Nanobody replacements against a UBN2_3 domain-containing protein

The target is a UBN2_3 domain-containing protein from Pentapetalae.

Target sequence, possibly a single domain: MTNIKNWKFITLDIFGKNYLSWILDVKLHLSAKKLRHTIEEENIASNEERVTALIFLRHHIDDGLKYEYRTVENPLELWQNLNDRFEHLKVVVLPKALNDWSQLRLK

Starting nanobody, numbered sequentially rather than by an antibody scheme: QVQLQESGGGLVQAGGSLRLSCAASGSVSSDSAMGWYRQAPGKQREFVAISYRGSPYYAGSVKGRFTISRDNAKNTVYLQMNSLEPEDTAVYYCNVMTLRGEYWGQGTQVTVSA

Co-folded model of the target and the binder:
Amino acid sequence: MTNIKNWKFITLDIFGKNYLSWILDVKLHLSAKKLRHTIEEENIASNEERVTALIFLRHHIDDGLKYEYRTVENPLELWQNLNDRFEHLKVVVLPKALNDWSQLRLK
Amino acid sequence: QVQLQESGGGLVQAGGSLRLSCAASGSVSSDSAMGWYRQAPGKQREFVAISYRGSPYYAGSVKGRFTISRDNAKNTVYLQMNSLEPEDTAVYYCNVMTLRGEYWGQGTQVTVSA
Repeated sequence: MTNIKNWKFITLDIFGKNYLSWILDVKLHLSAKKLRHTIEEENIASNEERVTALIFLRHHIDDGLKYEYRTVENPLELWQNLNDRFEHLKVVVLPKALNDWSQLRLK
Repeated sequence: QVQLQESGGGLVQAGGSLRLSCAASGSVSSDSAMGWYRQAPGKQREFVAISYRGSPYYAGSVKGRFTISRDNAKNTVYLQMNSLEPEDTAVYYCNVMTLRGEYWGQGTQVTVSA
């Protein structure tokens, strides 16, 4: 039986080098803590749940990112901001004007 | 795309056992997470167990009674459920989370009668 505290996952790199695996790790950890809903739209999370999830997210991002988003007090908002910042790394369809950049990038 | 096929649900008396299976088709890497969630009527879907990077993780309510295992060669995850209680009654959903996305099975009903 494995304690959730022994779940190794690496903090989000300031340039998002590990963004995809970080998303996976965050979703899994929040699910295990019964906090997955705190990063879902239109959630009814309690204040205690929101604070717990926010502390968790801030603990698992680079110190530079933590500083940049230091005034964000909602875990869903922080989650959305980080996703917006690094979403292009999913090789997801970008705005048409930016699509050609993805063809020149290493994954 | 990953498609999931669950099996093993059913009706069992309290104290009994069931074993759920979930086979994934398509490309599923060995470092993906495979696991189980459940949803009882009128409740939010809740985490049950997950196998990730060779380690199992369990919800506190099932710890010690349920065992998750995974056969990476078959892309299949299993949930052995022992000492079942009426409170374990729920639809159990298989979940696979990969770097490219999250996938859910259709659910299998588990009913534990007193």

All structures and effects described here come from computation, and none has been measured in an experiment.

The first design combines p.Tyr52Phe and p.Pro56Ser in CDR2, and the modelled interaction gets weaker. In the starting nanobody, Tyr52 lies against target Trp7, Leu24 and Leu28 and hydrogen-bonds to Asp25, while Pro56 only grazes target Thr2. Phenylalanine lacks the hydroxyl for that bond, but the variant cannot be placed reliably, so the cause is uncertain.

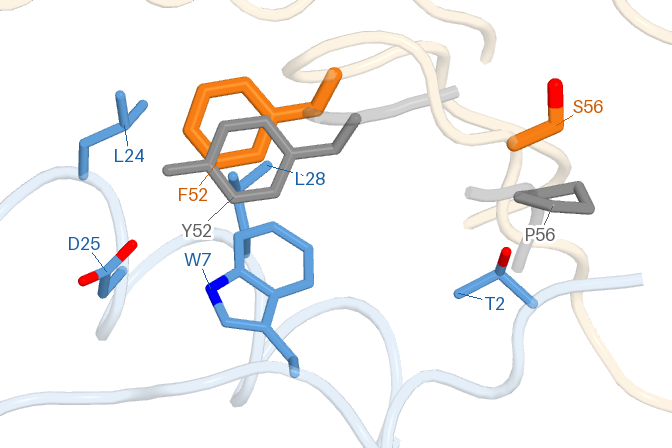
The p.Tyr52Phe and p.Pro56Ser replacements, with old side chains in gray, new ones in orange, and target Thr2, Trp7, Leu24, Asp25 and Leu28 in blue. In every panel, a dashed line is a polar contact in that particular model; a bond that most other predictions lack is treated as absent in the text.

With p.Ile50Val and p.Tyr52Asn, the modelled interaction is about as strong as at the start. Ile50 in CDR2 touches target Trp7 and Leu28, whereas valine keeps only Trp7. Asn52 touches only target Leu28 and makes no bond to Asp25. The contacts do not explain why these losses are tolerated, and the starting nanobody is retained.

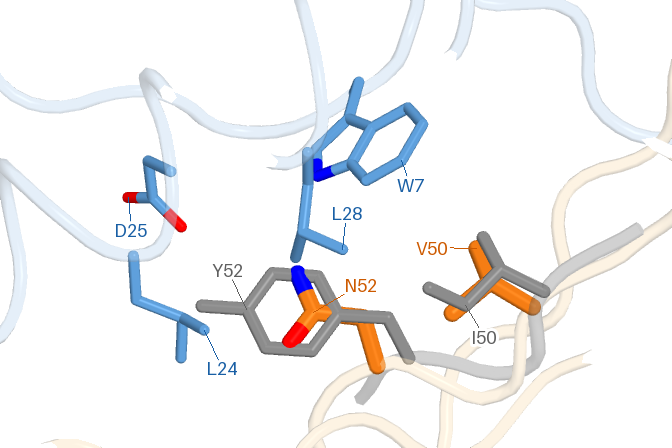
The p.Tyr52Asn and p.Ile50Val replacements beside target Trp7, Leu24, Asp25 and Leu28.

The pair p.Ile50Trp and p.Met97Phe is computed to be unfavorable. Met97 in CDR3 rests on target Leu24, Lys27 and Leu28, sharing Leu28 with the nanobody's Ile50. Two rigid rings may crowd this stretch of helix, although there is no dependable model of the complex to show it.

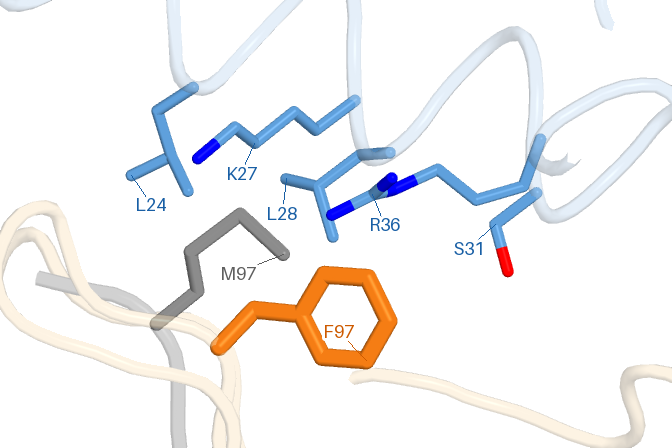
The p.Met97Phe replacement with target Leu24, Lys27, Leu28, Ser31 and Arg36.

Combining p.Tyr52Val with p.Leu99Ile makes the modelled interaction much weaker. Valine has neither the reach nor the hydroxyl that Tyr52 offers target Trp7 and Asp25. Leu99 in CDR3 meets target Leu20, and isoleucine moves its branch point closer to the backbone. Either change could matter, as the new contacts are unresolved.

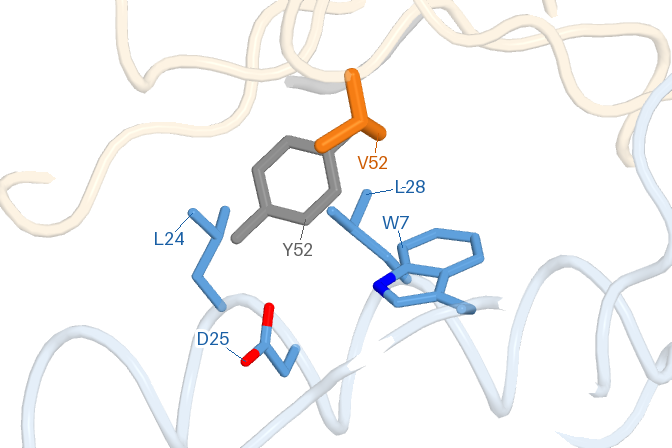
The p.Tyr52Val replacement, overlaid on the earlier pose, with target Trp7, Leu24, Asp25 and Leu28.

A design carrying p.Tyr57Trp and p.Met97Val is computed to be strongly unfavorable. Tyr57 in CDR2 leans on target Trp7, and tryptophan would need more room there. Valine may be too short to follow Met97 across target Leu24, Lys27 and Leu28. Both are inferences, since no trustworthy arrangement emerges.

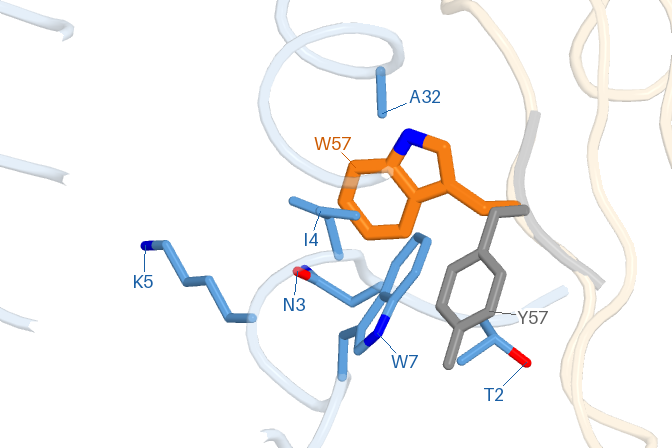
The p.Tyr57Trp replacement, overlaid on the earlier pose, near target Thr2, Ile4, Trp7 and Ala32.

The modelled interaction gets weaker with p.Asp31Ile and p.Leu99Ile. Asp31 in CDR1 only brushes target Leu24, and the variant's placement is too uncertain to tell whether a hydrophobic residue gains anything there. Ile99 has now appeared in two weaker designs and may fit target Leu20 poorly, but neither design isolates it.

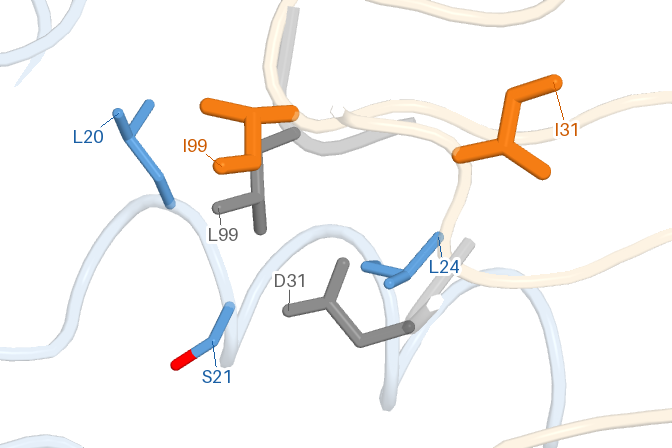
The p.Leu99Ile and p.Asp31Ile replacements, overlaid on the earlier pose, with target Leu20, Ser21 and Leu24.

Together, p.Tyr58Ile and p.Met97Trp are computed to be highly unfavorable. Tyr58 in CDR2 has only marginal contact with target Met1, whereas Met97 sits directly against the target helix. The bulky indole at position 97 is therefore the likelier problem, though the variant has no well-defined position on the target.

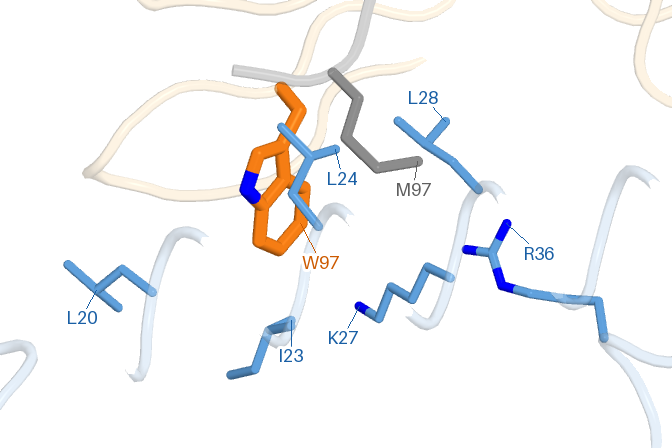
The p.Met97Trp replacement among target Leu20, Ile23, Leu24, Lys27, Leu28 and Arg36.

With p.Ala33Thr and p.Tyr52Trp, the modelled interaction gets far weaker. Ala33 in CDR1 puts its methyl group against target Leu28, which Tyr52 also touches. Both replacements add volume around the same leucine, so crowding is plausible, but the prediction does not settle on a complex.

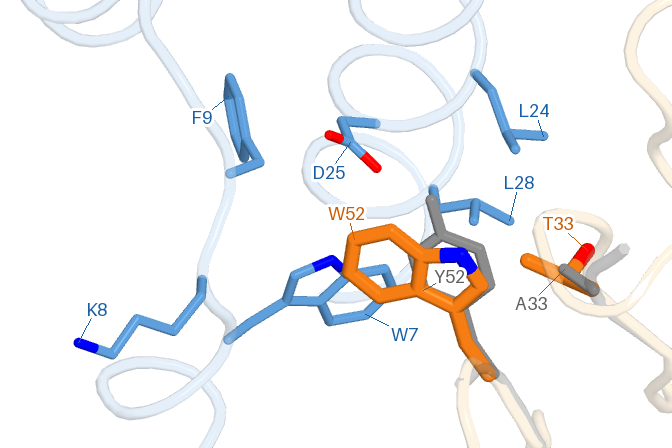
The p.Tyr52Trp and p.Ala33Thr replacements, overlaid on the earlier pose, with target Trp7, Leu24, Asp25 and Leu28.

The combination of p.Ala33Gln and p.Arg53Lys is computed to be very unfavorable. Glutamine brings a long polar side chain to the spot where Ala33 meets target Leu28. Arg53 in CDR2 forms a salt bridge with target Asp25, and lysine keeps the charge but alters its reach and geometry. No reliable new contacts are available, and the starting nanobody remains the best design so far.

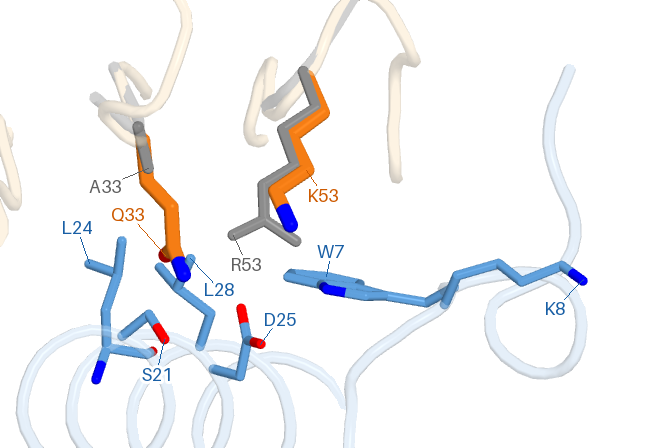
The p.Ala33Gln and p.Arg53Lys replacements, overlaid on the earlier pose, with target Ser21, Leu24, Asp25 and Leu28.

Combining p.Ile50Val with p.Tyr57Leu makes the modelled interaction stronger. Val50 keeps target Leu28 and gives up Trp7, while Leu57 takes over the tyrosine's contact with target Trp7. Neither gains a partner, so the contacts do not explain the improvement, though smaller hydrophobic side chains may let CDR2 settle more comfortably. Both replacements are carried forward.

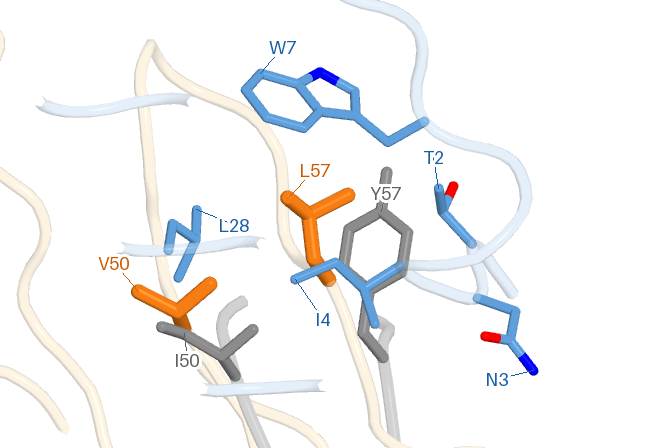
The p.Tyr57Leu and p.Ile50Val replacements with target Thr2, Asn3, Ile4, Trp7 and Leu28.

On this new background, p.Val50Leu with p.Thr98Asp is computed to be unfavorable. Leu50 reaches target Trp7 as well as Leu28, but the hydrogen bond from Tyr52 to target Asp25 disappears. Position 98 in CDR3 skims target Leu24 both before and after. The larger leucine may nudge Tyr52, or the new charge may be costly near a hydrophobic surface.

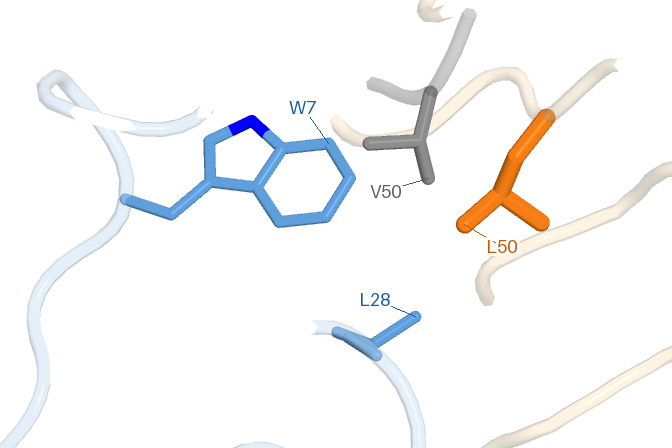
The p.Val50Leu replacement beside target Trp7 and Leu28.

The modelled interaction gets much weaker with p.Arg53Thr and p.Arg100Trp. In the best design so far, Arg53 only grazes target Ser21, and Arg100 in CDR3 lies against target Leu98. The variant loses two positive charges and two long, flexible side chains, but it cannot be positioned with confidence, so which loss matters is unknown.

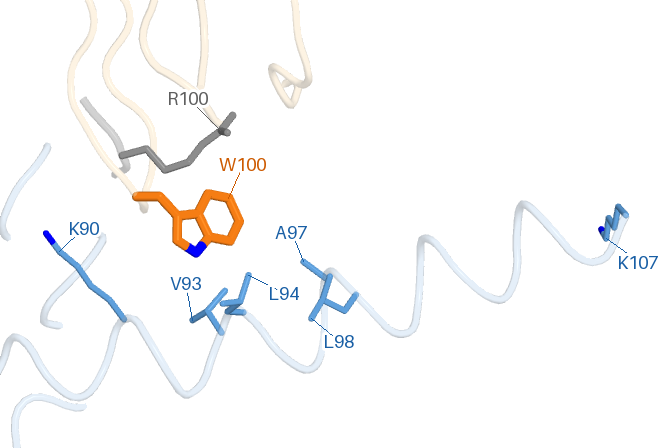
The p.Arg100Trp replacement with target Lys90, Val93, Leu94, Ala97, Leu98 and Lys107.

The pair p.Leu57Phe and p.Leu99Phe is computed to be roughly neutral. Phe57 adds target Thr2 and Ile4 to its Trp7 contact, while Phe99 keeps target Leu20 but exchanges Leu24 and Leu94 for Lys90. The nanobody shifts, taking Val50 off target Leu28 and Met97 off target Leu24. Gains at the edge seem to offset losses on the helix, and neither replacement is kept.

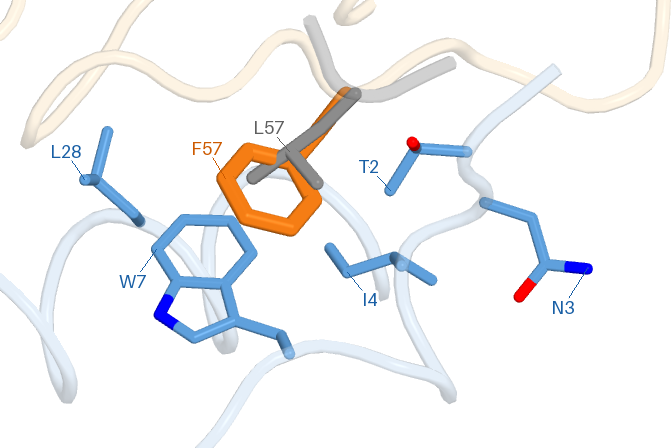
The p.Leu57Phe replacement near target Thr2, Asn3, Ile4, Trp7 and Leu28.

With p.Tyr58Leu and p.Met97Tyr, the modelled interaction becomes far weaker. Tyr58 has no consistent target partner at this stage, while Met97 touches target Leu24 and Lys27. The variant's contacts are undetermined, but phenylalanine, tryptophan and tyrosine at position 97 have all accompanied losses, suggesting that rings suit this site poorly.

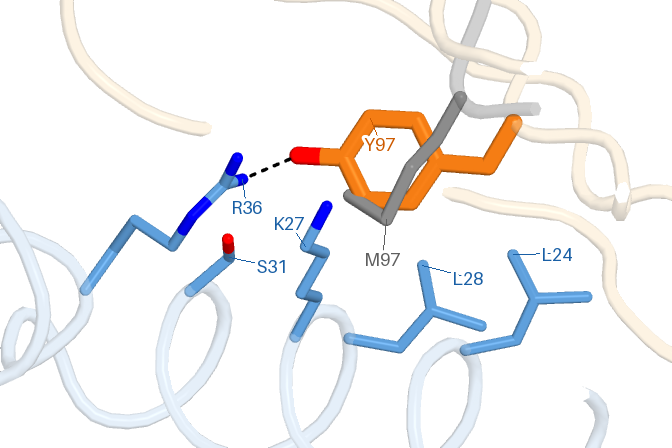
The p.Met97Tyr replacement with target Leu24, Lys27, Leu28, Ser31 and Arg36.

A design with p.Pro56Thr and p.Leu99Trp is computed to be unfavorable. Thr56 brushes target Ile4 and Trp7, where proline had no lasting contact. Trp99 keeps target Leu20 but trades Leu24 and Leu94 for Lys90. The nanobody moves, bringing Ser55 onto target Trp7 and breaking the bond from Tyr52 to target Asp25. Both designs with a ring at position 99 shift, which hints that bulk there displaces the nanobody.

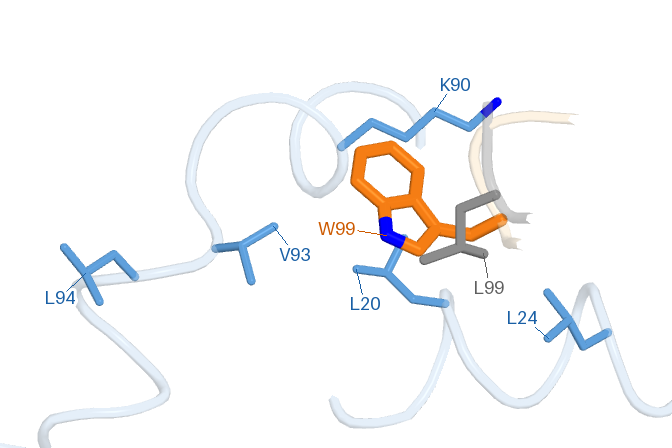
The p.Leu99Trp replacement with target Leu20, Leu24, Lys90, Val93 and Leu94.

Pairing p.Tyr52Ser with p.Tyr58Phe makes the modelled interaction much weaker. Serine is too small to span target Trp7, Leu24 and Leu28 as Tyr52 does, while position 58 has no regular contact to lose. No dependable complex is predicted, and lost packing is at most a partial explanation, because asparagine at position 52 was tolerated earlier.

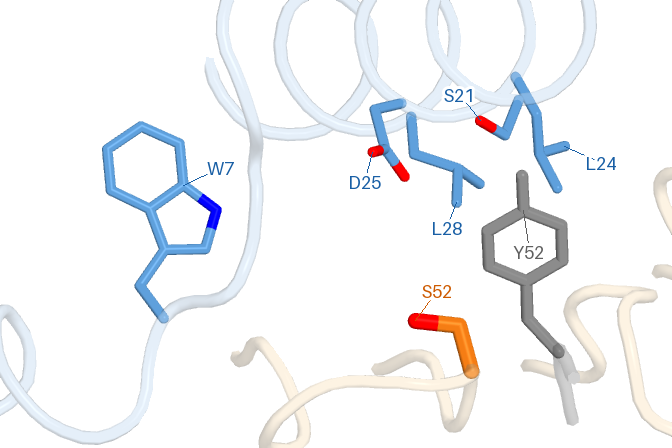
The p.Tyr52Ser replacement with target Trp7, Ser21, Leu24, Asp25 and Leu28.

Together, p.Val50Thr and p.Met97Leu are computed to be favorable. Threonine is shaped much like valine and keeps the contact with target Leu28. Leu97 holds target Leu24 and Lys27 and also reaches Leu28, which Met97 had ceased to touch. Leucine's compact, less flexible side chain may fit the helix better, although its share cannot be separated from that of Thr50. Both join the best design so far.

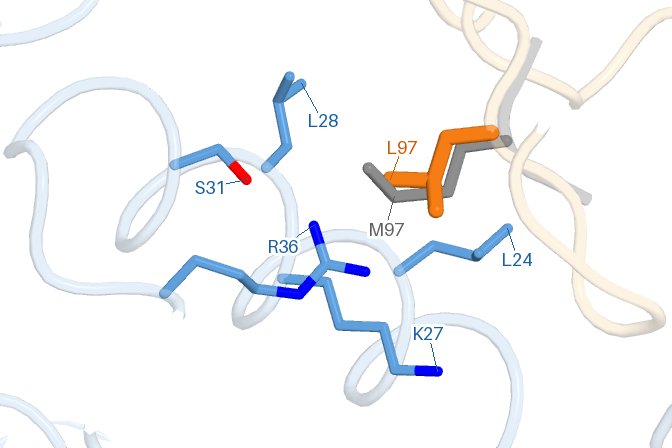
The p.Met97Leu replacement with target Leu24, Lys27, Leu28, Ser31 and Arg36.

The modelled interaction gets stronger with p.Ser55Thr and p.Tyr58Glu. Thr55 in CDR2 lightly touches target Thr2 and Trp7, where serine had no settled partner. By now Tyr58 lies against target Met1 and makes backbone-to-backbone hydrogen bonds with target Thr2 and Ile4, and glutamate preserves all of this. Elsewhere, Tyr52 gains a hydrogen bond to the backbone of target Asp25, and Pro56 gains contact with target Met1 and a backbone bond to Thr2. The benefit may therefore be indirect, through better seating of CDR2. Both replacements are kept.

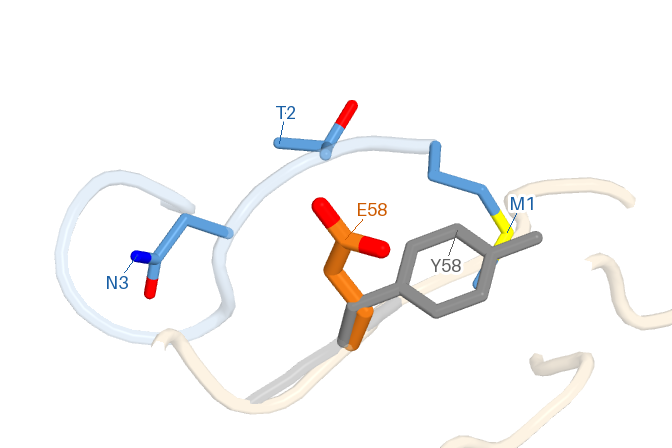
The p.Tyr58Glu replacement beside target Met1, Thr2 and Asn3.

The combination of p.Leu57Phe and p.Glu58Asp is computed to be unfavorable. Phe57 meets the same target residues as leucine, namely Thr2, Ile4 and Trp7, and Asp58 retains target Met1 and the backbone bonds. Tyr52, however, loses its bond to the backbone of target Asp25, which suggests a small displacement of CDR2. Neither replacement is kept.

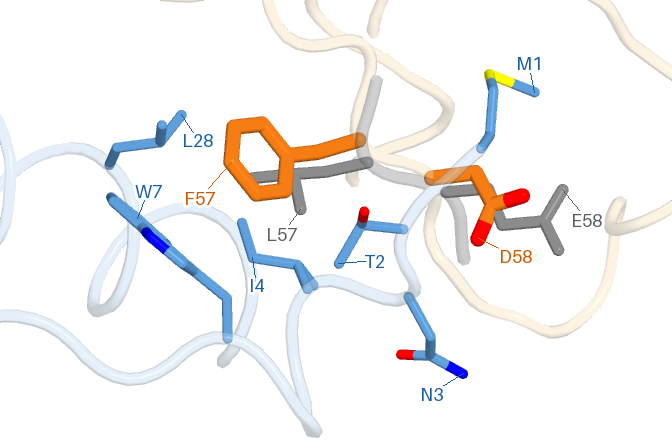
The p.Leu57Phe and p.Glu58Asp replacements with target Met1, Thr2, Ile4, Trp7 and Leu28.

The best design overall carries p.Ile50Thr, p.Ser55Thr, p.Tyr57Leu, p.Tyr58Glu and p.Met97Leu. Its modelled interaction is much stronger than that of the starting nanobody, and its interface is predicted with confidence.

Final nanobody: QVQLQESGGGLVQAGGSLRLSCAASGSVSSDSAMGWYRQAPGKQREFVATSYRGTPLEAGSVKGRFTISRDNAKNTVYLQMNSLEPEDTAVYYCNVLTLRGEYWGQGTQVTVSA

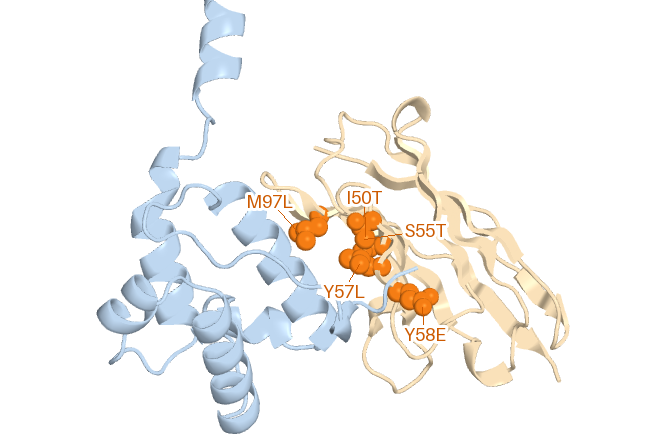
The whole final complex, with the target in pale blue, the nanobody in pale orange and side chains that differ from the start as orange spheres.

The predictions favor a binder that covers the target's hydrophobic helix face with medium-sized aliphatic side chains. In CDR3, Leu97 lies on target Leu24, Lys27 and Leu28, and Leu99 on target Leu20, Ile23 and Leu24. In CDR2, a small branched residue at position 50, threonine or valine, suits target Leu28. Tyr52 spans target Trp7, Leu24 and Leu28 while bonding to Asp25, and only the design with asparagine there holds level with it. Salt bridges from Arg53 to target Asp25 and from Glu102 to target Arg36 flank this patch.

They also favor CDR2 lying along the target's N-terminal segment. Leu57 covers target Thr2, Ile4 and Trp7, while Pro56 and Glu58 touch target Met1 and hydrogen-bond through their backbones, with no salt bridge seen for the glutamate. The framework adds Tyr37 against target Ser31, Phe47 against target Ile4 and Ala32, and Ile68 against target Met1.

On the nanobody, the predictions argue against rings or valine at position 97, leucine or tryptophan at 50, larger residues in place of Ala33, and isoleucine or tryptophan at 99. Because replacements always come in pairs, these are trends rather than isolated effects. Extra bulk and extra contacts do not by themselves strengthen the modelled interaction, and the favored designs use modest side chains at positions 50, 57 and 97 while keeping Tyr52 in place.